Target, glutaredoxin-1 from Protostomia: MNSKAFVDGLIKSNKVVVFSKSYCPYCHKAKAALETQNLKPGAMEWLEIENRPDCNEIQDYLQSITGGRSVPRVFINQKFFGGGDDTAAAAKNGKLAQLLKEAGAV

Starting nanobody (VHH): QVQLVESGGGLVQPGRSLRLSCAASGYDISLHYSAWYRQAPGKQRELVASIIKNGVAVYADSVKGRFTISRDNGKNTVYLQMNSLKPEDTAVYYCNVRDNPYWGQGTQVTVSS

Predicted complex (target, then binder):
Amino acid sequence: MNSKAFVDGLIKSNKVVVFSKSYCPYCHKAKAALETQNLKPGAMEWLEIENRPDCNEIQDYLQSITGGRSVPRVFINQKFFGGGDDTAAAAKNGKLAQLLKEAGAV
Amino acid sequence: QVQLVESGGGLVQPGRSLRLSCAASGYDISLHYSAWYRQAPGKQRELVASIIKNGVAVYADSVKGRFTISRDNGKNTVYLQMNSLKPEDTAVYYCNVRDNPYWGQGTQVTVSS
């Protein structure tokens, strides 16, 4: 599979992208934070990767562009934003709402 | 409520082609990625192809070069063009979309002499 092109395409074509594993508590934390934000329809892509045959390829590529293999990897406005703790903190202090408004995601 | 209806399966000889369709309702396929999966008897459901809204597609190695995923957003329909079919492509084929917990009935593809 061409996972680099797939990941890059998701990031370029969506205002918010999250790479996740369904069993990961930090991914649940990020999802809860983002769901408080009333995102526009289609503004966010949420990809669960654990059962994909290209899971390791995706994580390797994410490591090369973000510095980490761990999930969640949250992208806003085509830029790496952070993980689950970063996203939850940004929801509490209002930065997440600001970034999402700037991205046109709300 | 999201509904996905797969069609276009059938019994075909090796080397032939089929085109599968996935008609969606209650959901706008243009907003998110779409995917095709298949499940052969006694095996786990596996990803065959994914396509994102800008048209970038990825394929399982076993089907690369033979299968093409596409969409018609105006008809709210996802397609899988399957060329050069082999007996090992025999399976029930399902489409699905981001975060949808519902699976349709699927469409049976049988490739046999």
């Amino acid at each position: 599979m061409n996972s680099k092109a797939f990941v890059d395409g998701l990031i370029k074509s969506n205002k918010v992208v999250v790479f996740s594993k369904s069993y990961c508590p930090y991914c649940h934390k990020a999802k809860a934070a983002l769901e408080t934000q009333n995102l526009k329809p289609g503004a966010m892509e949420w990809l669960e990767i654990e059962n994909r045959p290209d899971c390791n390829e995706i994580q390797d590529y994410l490591q090369s562009i973000t510095g980490g293999r761990s999930v969640p990897r949250v992208f806003i406005n085509q830029k790496f934003f952070g993980g689950g703790d970063d996203t939850a903190a940004a929801a509490k202090n209002g930065k997440l709402a600001q970034l999402l408004k700037e991205a046109g995601a709300v | 409520q999201v509904q996905l209806v797969e069609s276009g399966g059938g019994l075909v000889q090796p080397g032939r082609s089929l085109r599968l369709s996935c008609a969606a309702s209650g959901y706008d396929i243009s907003l998110h990625y779409s995917a095709w999966y298949r499940q052969a008897p006694g095996k786990q459901r596996e990803l065959v192809a994914s396509i994102i809204k800008n048209g970038v597609a990825v394929y399982a190695d076993s089907v690369k070069g033979r299968f093409t995923i596409s969409r018609d957003n105006g008809k709210n329909t996802v397609y899988l063009q399957m060329n050069s079919l082999k007996p090992e492509d025999t399976a029930v084929y399902y489409c699905n979309v981001r975060d949808n917990p519902y699976w349709g009935q699927g469409t049976q593809v049988t490739v046999s002499s």

Both chains are numbered sequentially, without an antibody scheme. The site spans the target's N-terminal helix (Phe6, Gly9, Leu10, Ser13), the Pro41–Gly42 loop, the strand from Met44 to Glu48, and the loop carrying Arg52 and Asp54. The nanobody's CDR1 lies against the Pro41 loop and the strand, while CDR2 covers the helix. All structures and binding outcomes here are computed predictions, not measurements.

The first mutant has arginine in place of Ser50 and isoleucine in place of Val58, both in CDR2, and predicted affinity is essentially unchanged. Arg50 keeps serine's contact with target Phe6 and forms a salt bridge with target Asp54, but it also sits near target Arg52, where repulsion may cancel the gain. Ile58 trades target Asn2 for Ala5. Neither is kept.

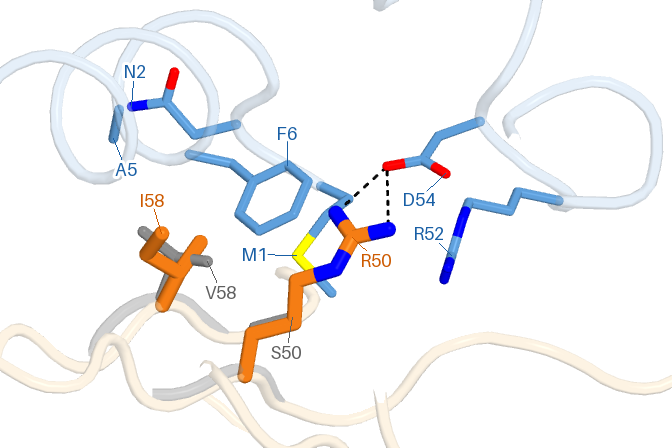
Arg50 and Ile58 near target Met1, Phe6, Arg52 and Asp54, with the old binder laid onto the new pose; old side chains are gray, new ones orange and target residues blue. The close-ups each come from a single predicted structure, whose polar contacts are dashed; only those that persist from model to model count as bonds in the text.

Valine in place of Tyr33, alanine in place of Ile52 and glycine in place of Arg98 are predicted to destabilize the complex severely. No reliable binding arrangement emerges. Tyr33 had rested on target Glu45 and Leu47, and Ile52 on target Phe6, Gly9 and Leu10, whereas Arg98 only grazed the target. Shrinking the first two plausibly hollows out the interface, though no substitution is isolated.

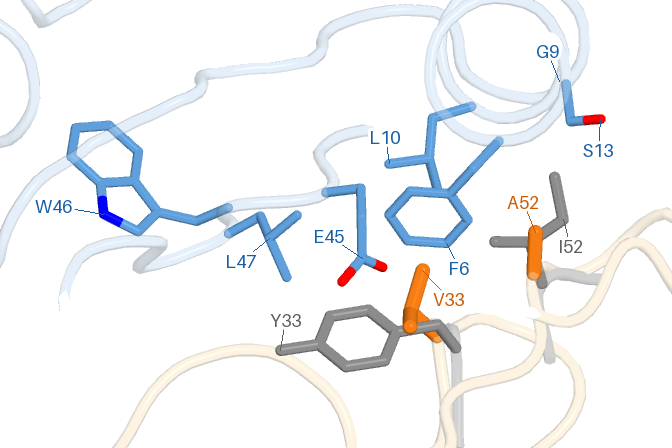
Val33 and Ala52 with target Phe6, Leu10, Glu45 and Leu47.

With histidine in place of Lys53 and glutamine in place of Asn54, the predicted effect is strongly negative. Lys53 had hydrogen bonded to target Asn14 and to the backbone of target Ser13 and Gly42, while Asn54 made only glancing contact. The mutant cannot be placed with confidence. Histidine, shorter and mostly neutral, may be unable to span those partners.

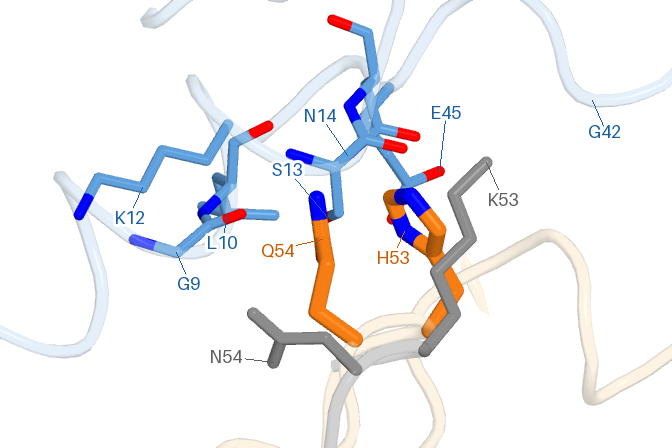
His53 and Gln54, laid onto the earlier design's pose, near target Ser13, Asn14 and Gly42.

Isoleucine in place of Leu31, alone, sharply decreases predicted affinity. This CDR1 leucine lies against target Pro41 and Gly42, and its isomer yields no dependable model of the complex. Since size is unchanged, branching next to the backbone may suit the loop poorly.

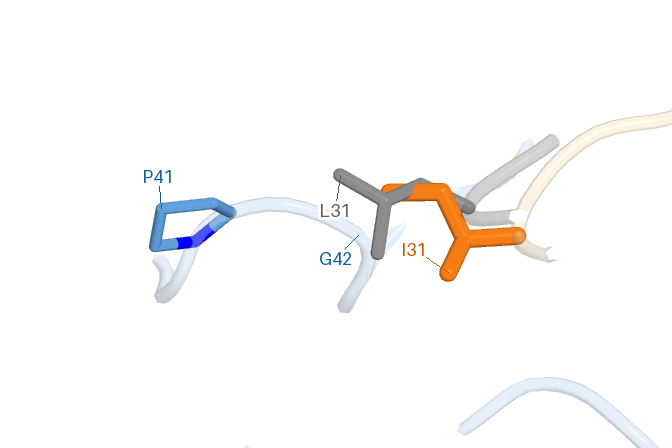
Ile31 beside target Pro41 and Gly42.

Valine in place of Ser50 is predicted to stabilize the complex. Both residues touch target Phe6, but valine offers the ring a nonpolar surface instead of a hydroxyl, a likely reason for the gain. Binder Tyr33 also picks up target Phe6, Leu10 and a hydrogen bond to Arg52, although it did so in the first mutant without net benefit. This mutant becomes the running best.

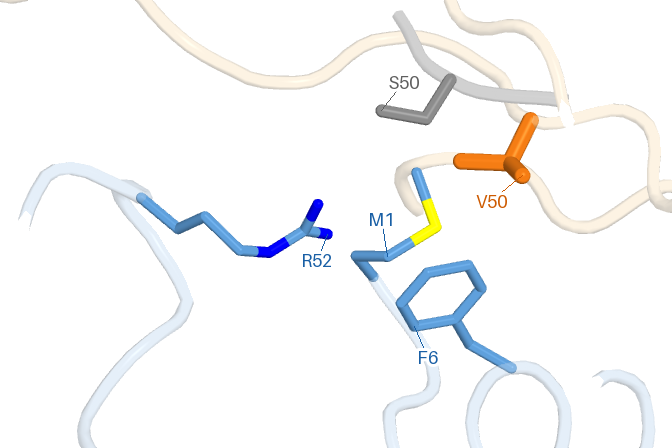
Val50 with target Met1, Phe6 and Arg52.

Combining tryptophan in place of Tyr33, arginine in place of Lys53 and isoleucine in place of Val58 has a large negative predicted effect. No trustworthy complex is modelled. Tryptophan may crowd the space tyrosine fills between the target's helix and strand, and arginine may misfit the lysine's hydrogen-bond partners, but their effects cannot be separated.

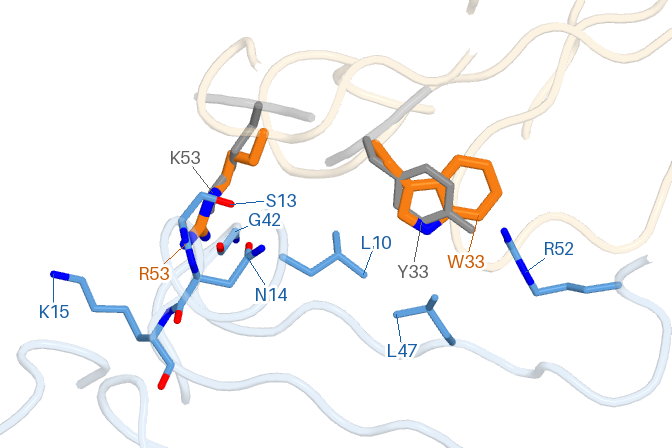
Trp33 and Arg53, laid onto the earlier design's pose, near target Leu10, Asn14, Gly42 and Leu47.

Predicted affinity decreases with valine in place of Leu31. The shorter side chain still meets target Gly42 but no longer reaches Pro41. Valine and isoleucine both branch next to the backbone, which suggests that this position needs leucine's shape, although the contacts do not show why the larger isoleucine suffers more.

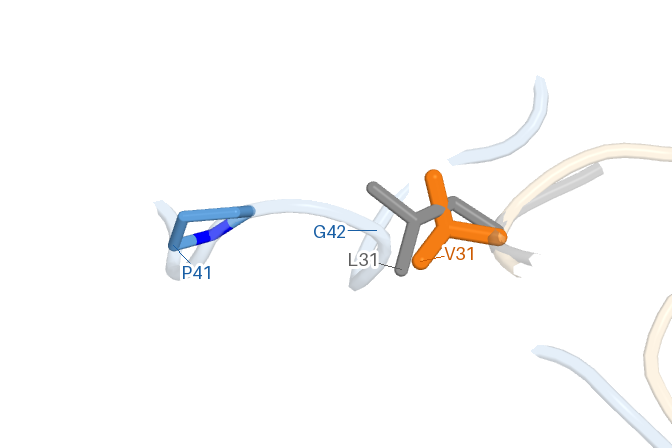
Val31 beside target Pro41 and Gly42.

Glutamine in place of Lys53, with isoleucine in place of Tyr59, is predicted to destabilize the complex. Gln53 hydrogen bonds to target Asn14 and Glu45 but gives up the backbone of Ser13 and Gly42, and binder Leu31 slips off target Pro41. Tyr59 had hardly any contact to lose. Lysine's charged tip probably suits the backbone carbonyls at the helix end better than a neutral amide does.

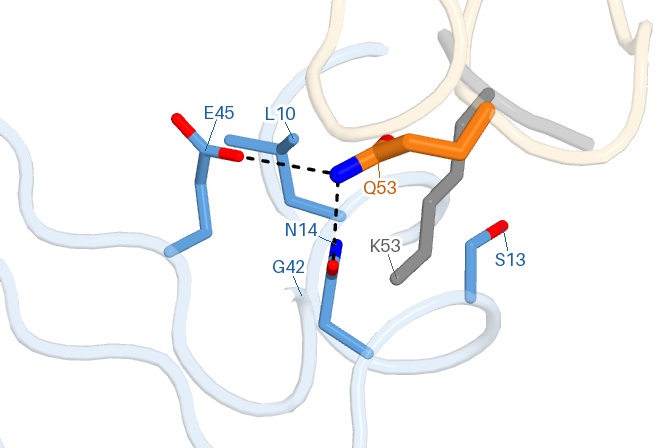
Gln53 among target Ser13, Asn14, Gly42 and Glu45.

In CDR3, serine in place of both Arg98 and Asp99 increases predicted affinity. Arg98 had only brushed the target's strand, and Asp99, in the running best, formed a salt bridge with target Arg52. Now Ser98 hydrogen bonds to target Glu45 and Ser99 to the backbone of target Trp46. Small neutral side chains seem to fit this acidic strand well enough to outweigh the lost bridge. The pair joins Val50 in the running best.

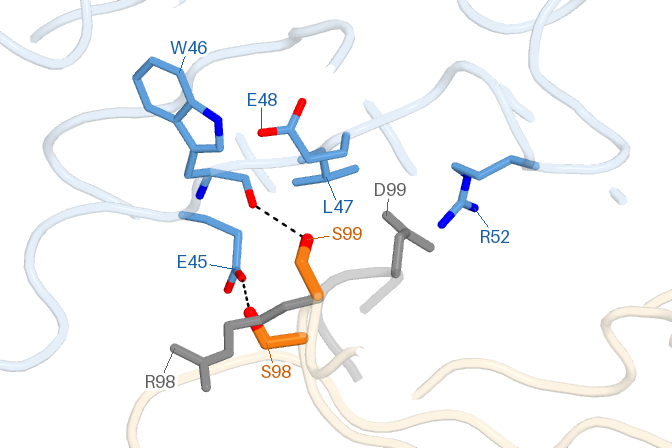
Ser98 and Ser99 near target Glu45, Trp46, Glu48 and Arg52.

The predicted effect is negative for methionine in place of Tyr33, serine in place of Asn54 and glutamine in place of Val58. Met33 keeps the backbone hydrogen bond to target Glu45 but loses Phe6. Ser54 scarcely reaches target Ser13, where asparagine had nestled, and Gln58 retains target Met1 and Phe6 without Asn2 or Ala5. Thinner packing along the helix could account for the result.

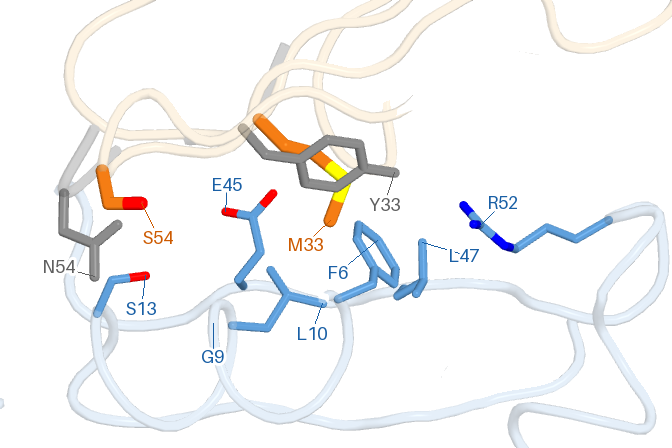
Met33 and Ser54 with target Phe6, Leu10, Ser13 and Glu45.

With just methionine in place of Tyr33 and glutamine in place of Val58, predicted affinity decreases steeply. Here Met33 holds target Phe6 and Leu47 but stops packing against Leu10 and Glu45. Gln58 again covers less than valine and finds no hydrogen-bond partner on the target. The contacts do not clearly explain why this is poorer than the same pair with Ser54.

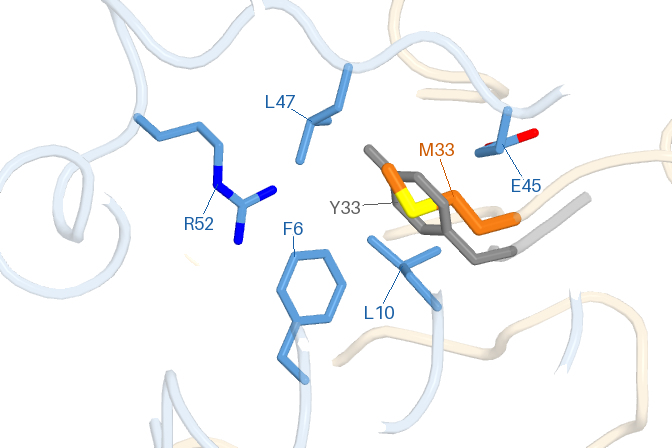
Met33 among target Phe6, Leu10, Glu45 and Leu47.

Methionine in place of Tyr33, serine in place of Asn54 and aspartate in place of Ser98 are predicted to be strongly destabilizing. The binder has no well-defined position on the target. Ser98 had hydrogen bonded to target Glu45, so aspartate would bring like charges together, but the other two substitutions may be just as responsible.

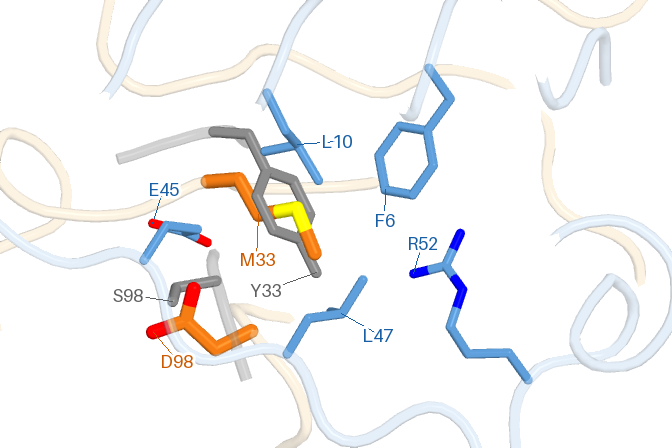
Met33 and Asp98 near target Phe6, Glu45 and Leu47.

Glutamine in place of Val58, with lysine in place of Pro101 in CDR3, has no appreciable predicted effect. Gln58 now hydrogen bonds to target Arg52 and Asp54, and framework Asp61 bonds to the backbone of target Met1. Neither proline nor lysine at 101 touches the target consistently. The gains may be offset as binder Tyr33 leaves target Leu10 and binder Lys53 and Asn54 loosen from target Ser13. The running best stands.

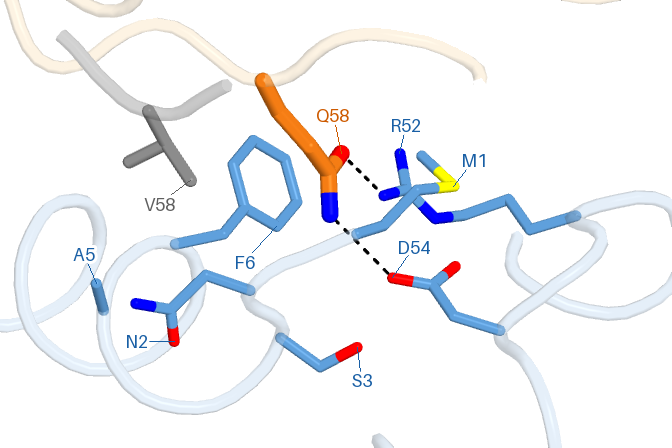
Gln58 with target Met1, Phe6, Arg52 and Asp54.

Predicted affinity falls a long way with methionine in place of Tyr33 and serine in place of Asn54. Ser54 makes a hydrogen bond to target Ser13, but Met33 misses target Leu10 and Leu47, and binder Ile52 loses target Phe6. A polar contact at the rim apparently cannot pay for gaps in the hydrophobic center. This pair thus does badly even without Asp98.

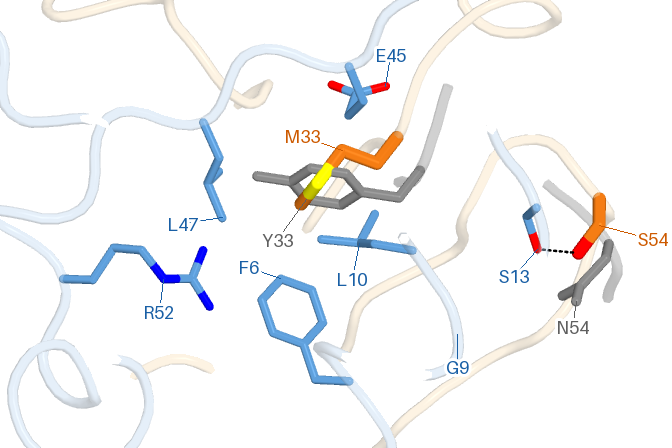
Met33 and Ser54 with target Leu10, Ser13, Glu45 and Leu47.

Together, methionine in place of Tyr33, glutamine in place of Val58 and lysine in place of Pro101 have a positive predicted effect. Met33 now matches all of tyrosine's packing, on target Phe6, Leu10, Glu45 and Leu47, and keeps the backbone hydrogen bond. Gln58 bonds to target Arg52 and Asp54, and binder Asp61 to target Met1, although binder Ser98 releases target Glu45.

The substitutions depend on one another. Without Lys101 the other two were strongly unfavorable, and without Met33 the other two were neutral. Lys101 still makes no lasting contact, so it presumably acts indirectly, perhaps because removing proline lets CDR3 relax and the binder seat differently. All three enter the running best.

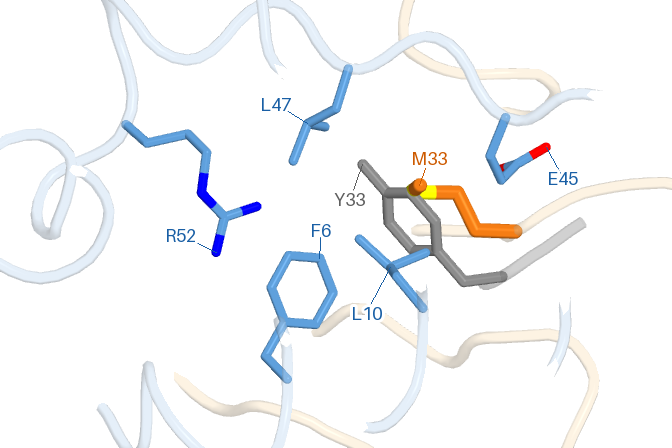
Met33 with target Phe6, Leu10, Glu45, Leu47 and Arg52.

Tyrosine in place of Met33, with serine in place of Asn54, decreases predicted affinity. The restored ring lies on target Glu45 and Leu47 but misses Phe6 and Leu10, and Ser54 is almost out of reach of target Ser13. Both changes reduce contact with the helix, which may explain the loss. Neither is kept.

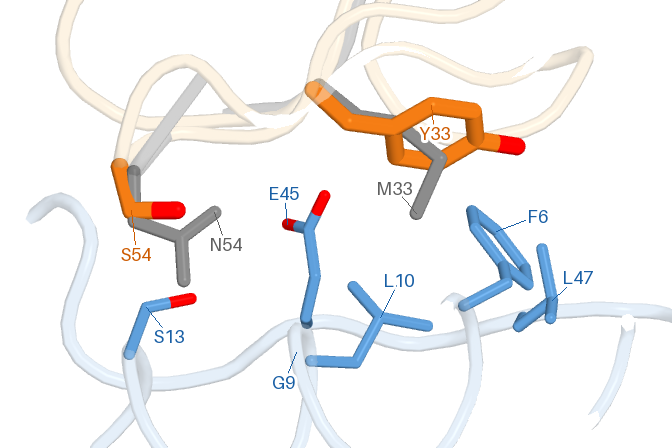
Tyr33 and Ser54 with target Phe6, Leu10, Ser13 and Glu45.

The best design overall carries Met33, Val50, Gln58, Ser98, Ser99 and Lys101. Its interface is modelled with confidence, and its predicted affinity is far above that of the starting nanobody.

Final sequence: QVQLVESGGGLVQPGRSLRLSCAASGYDISLHMSAWYRQAPGKQRELVAVIIKNGVAQYADSVKGRFTISRDNGKNTVYLQMNSLKPEDTAVYYCNVSSNKYWGQGTQVTVSS

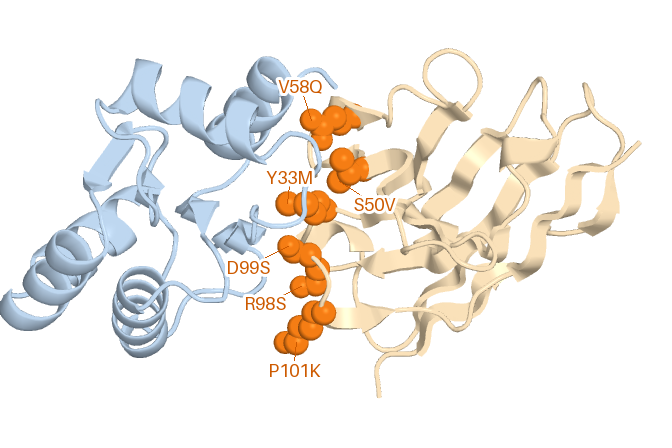
The whole final complex, with the target pale blue, the binder pale orange and the side chains that differ from the start as orange spheres.

The predictions favor a binder that covers target Phe6, Leu10 and Leu47 with close-fitting nonpolar side chains: valine at 50, isoleucine at 52, and a residue at 33 that spans helix and strand while its backbone bonds to target Glu45. Methionine is favored there only alongside both Gln58 and Lys101, and tyrosine is the safer choice otherwise. Around this center, the predictions favor binder Leu31 on target Pro41 and Gly42, Lys53 bonding to target Asn14 and Gly42, and Asn54 against target Ser13. Binder His32 stays on target Glu45, though it was never varied. The strand suits the small polar pair Ser98 and Ser99, and Gln58 reaches target Arg52 and Asp54 when Lys101 is present.

The predictions argue against valine or isoleucine at 31. Every mutant that replaced Lys53 or Asn54, or put valine or tryptophan at 33, also lost predicted affinity, though always in company with other substitutions. New salt bridges and hydrogen bonds are not enough by themselves: the modelled gains come when packing on the target's helix is preserved.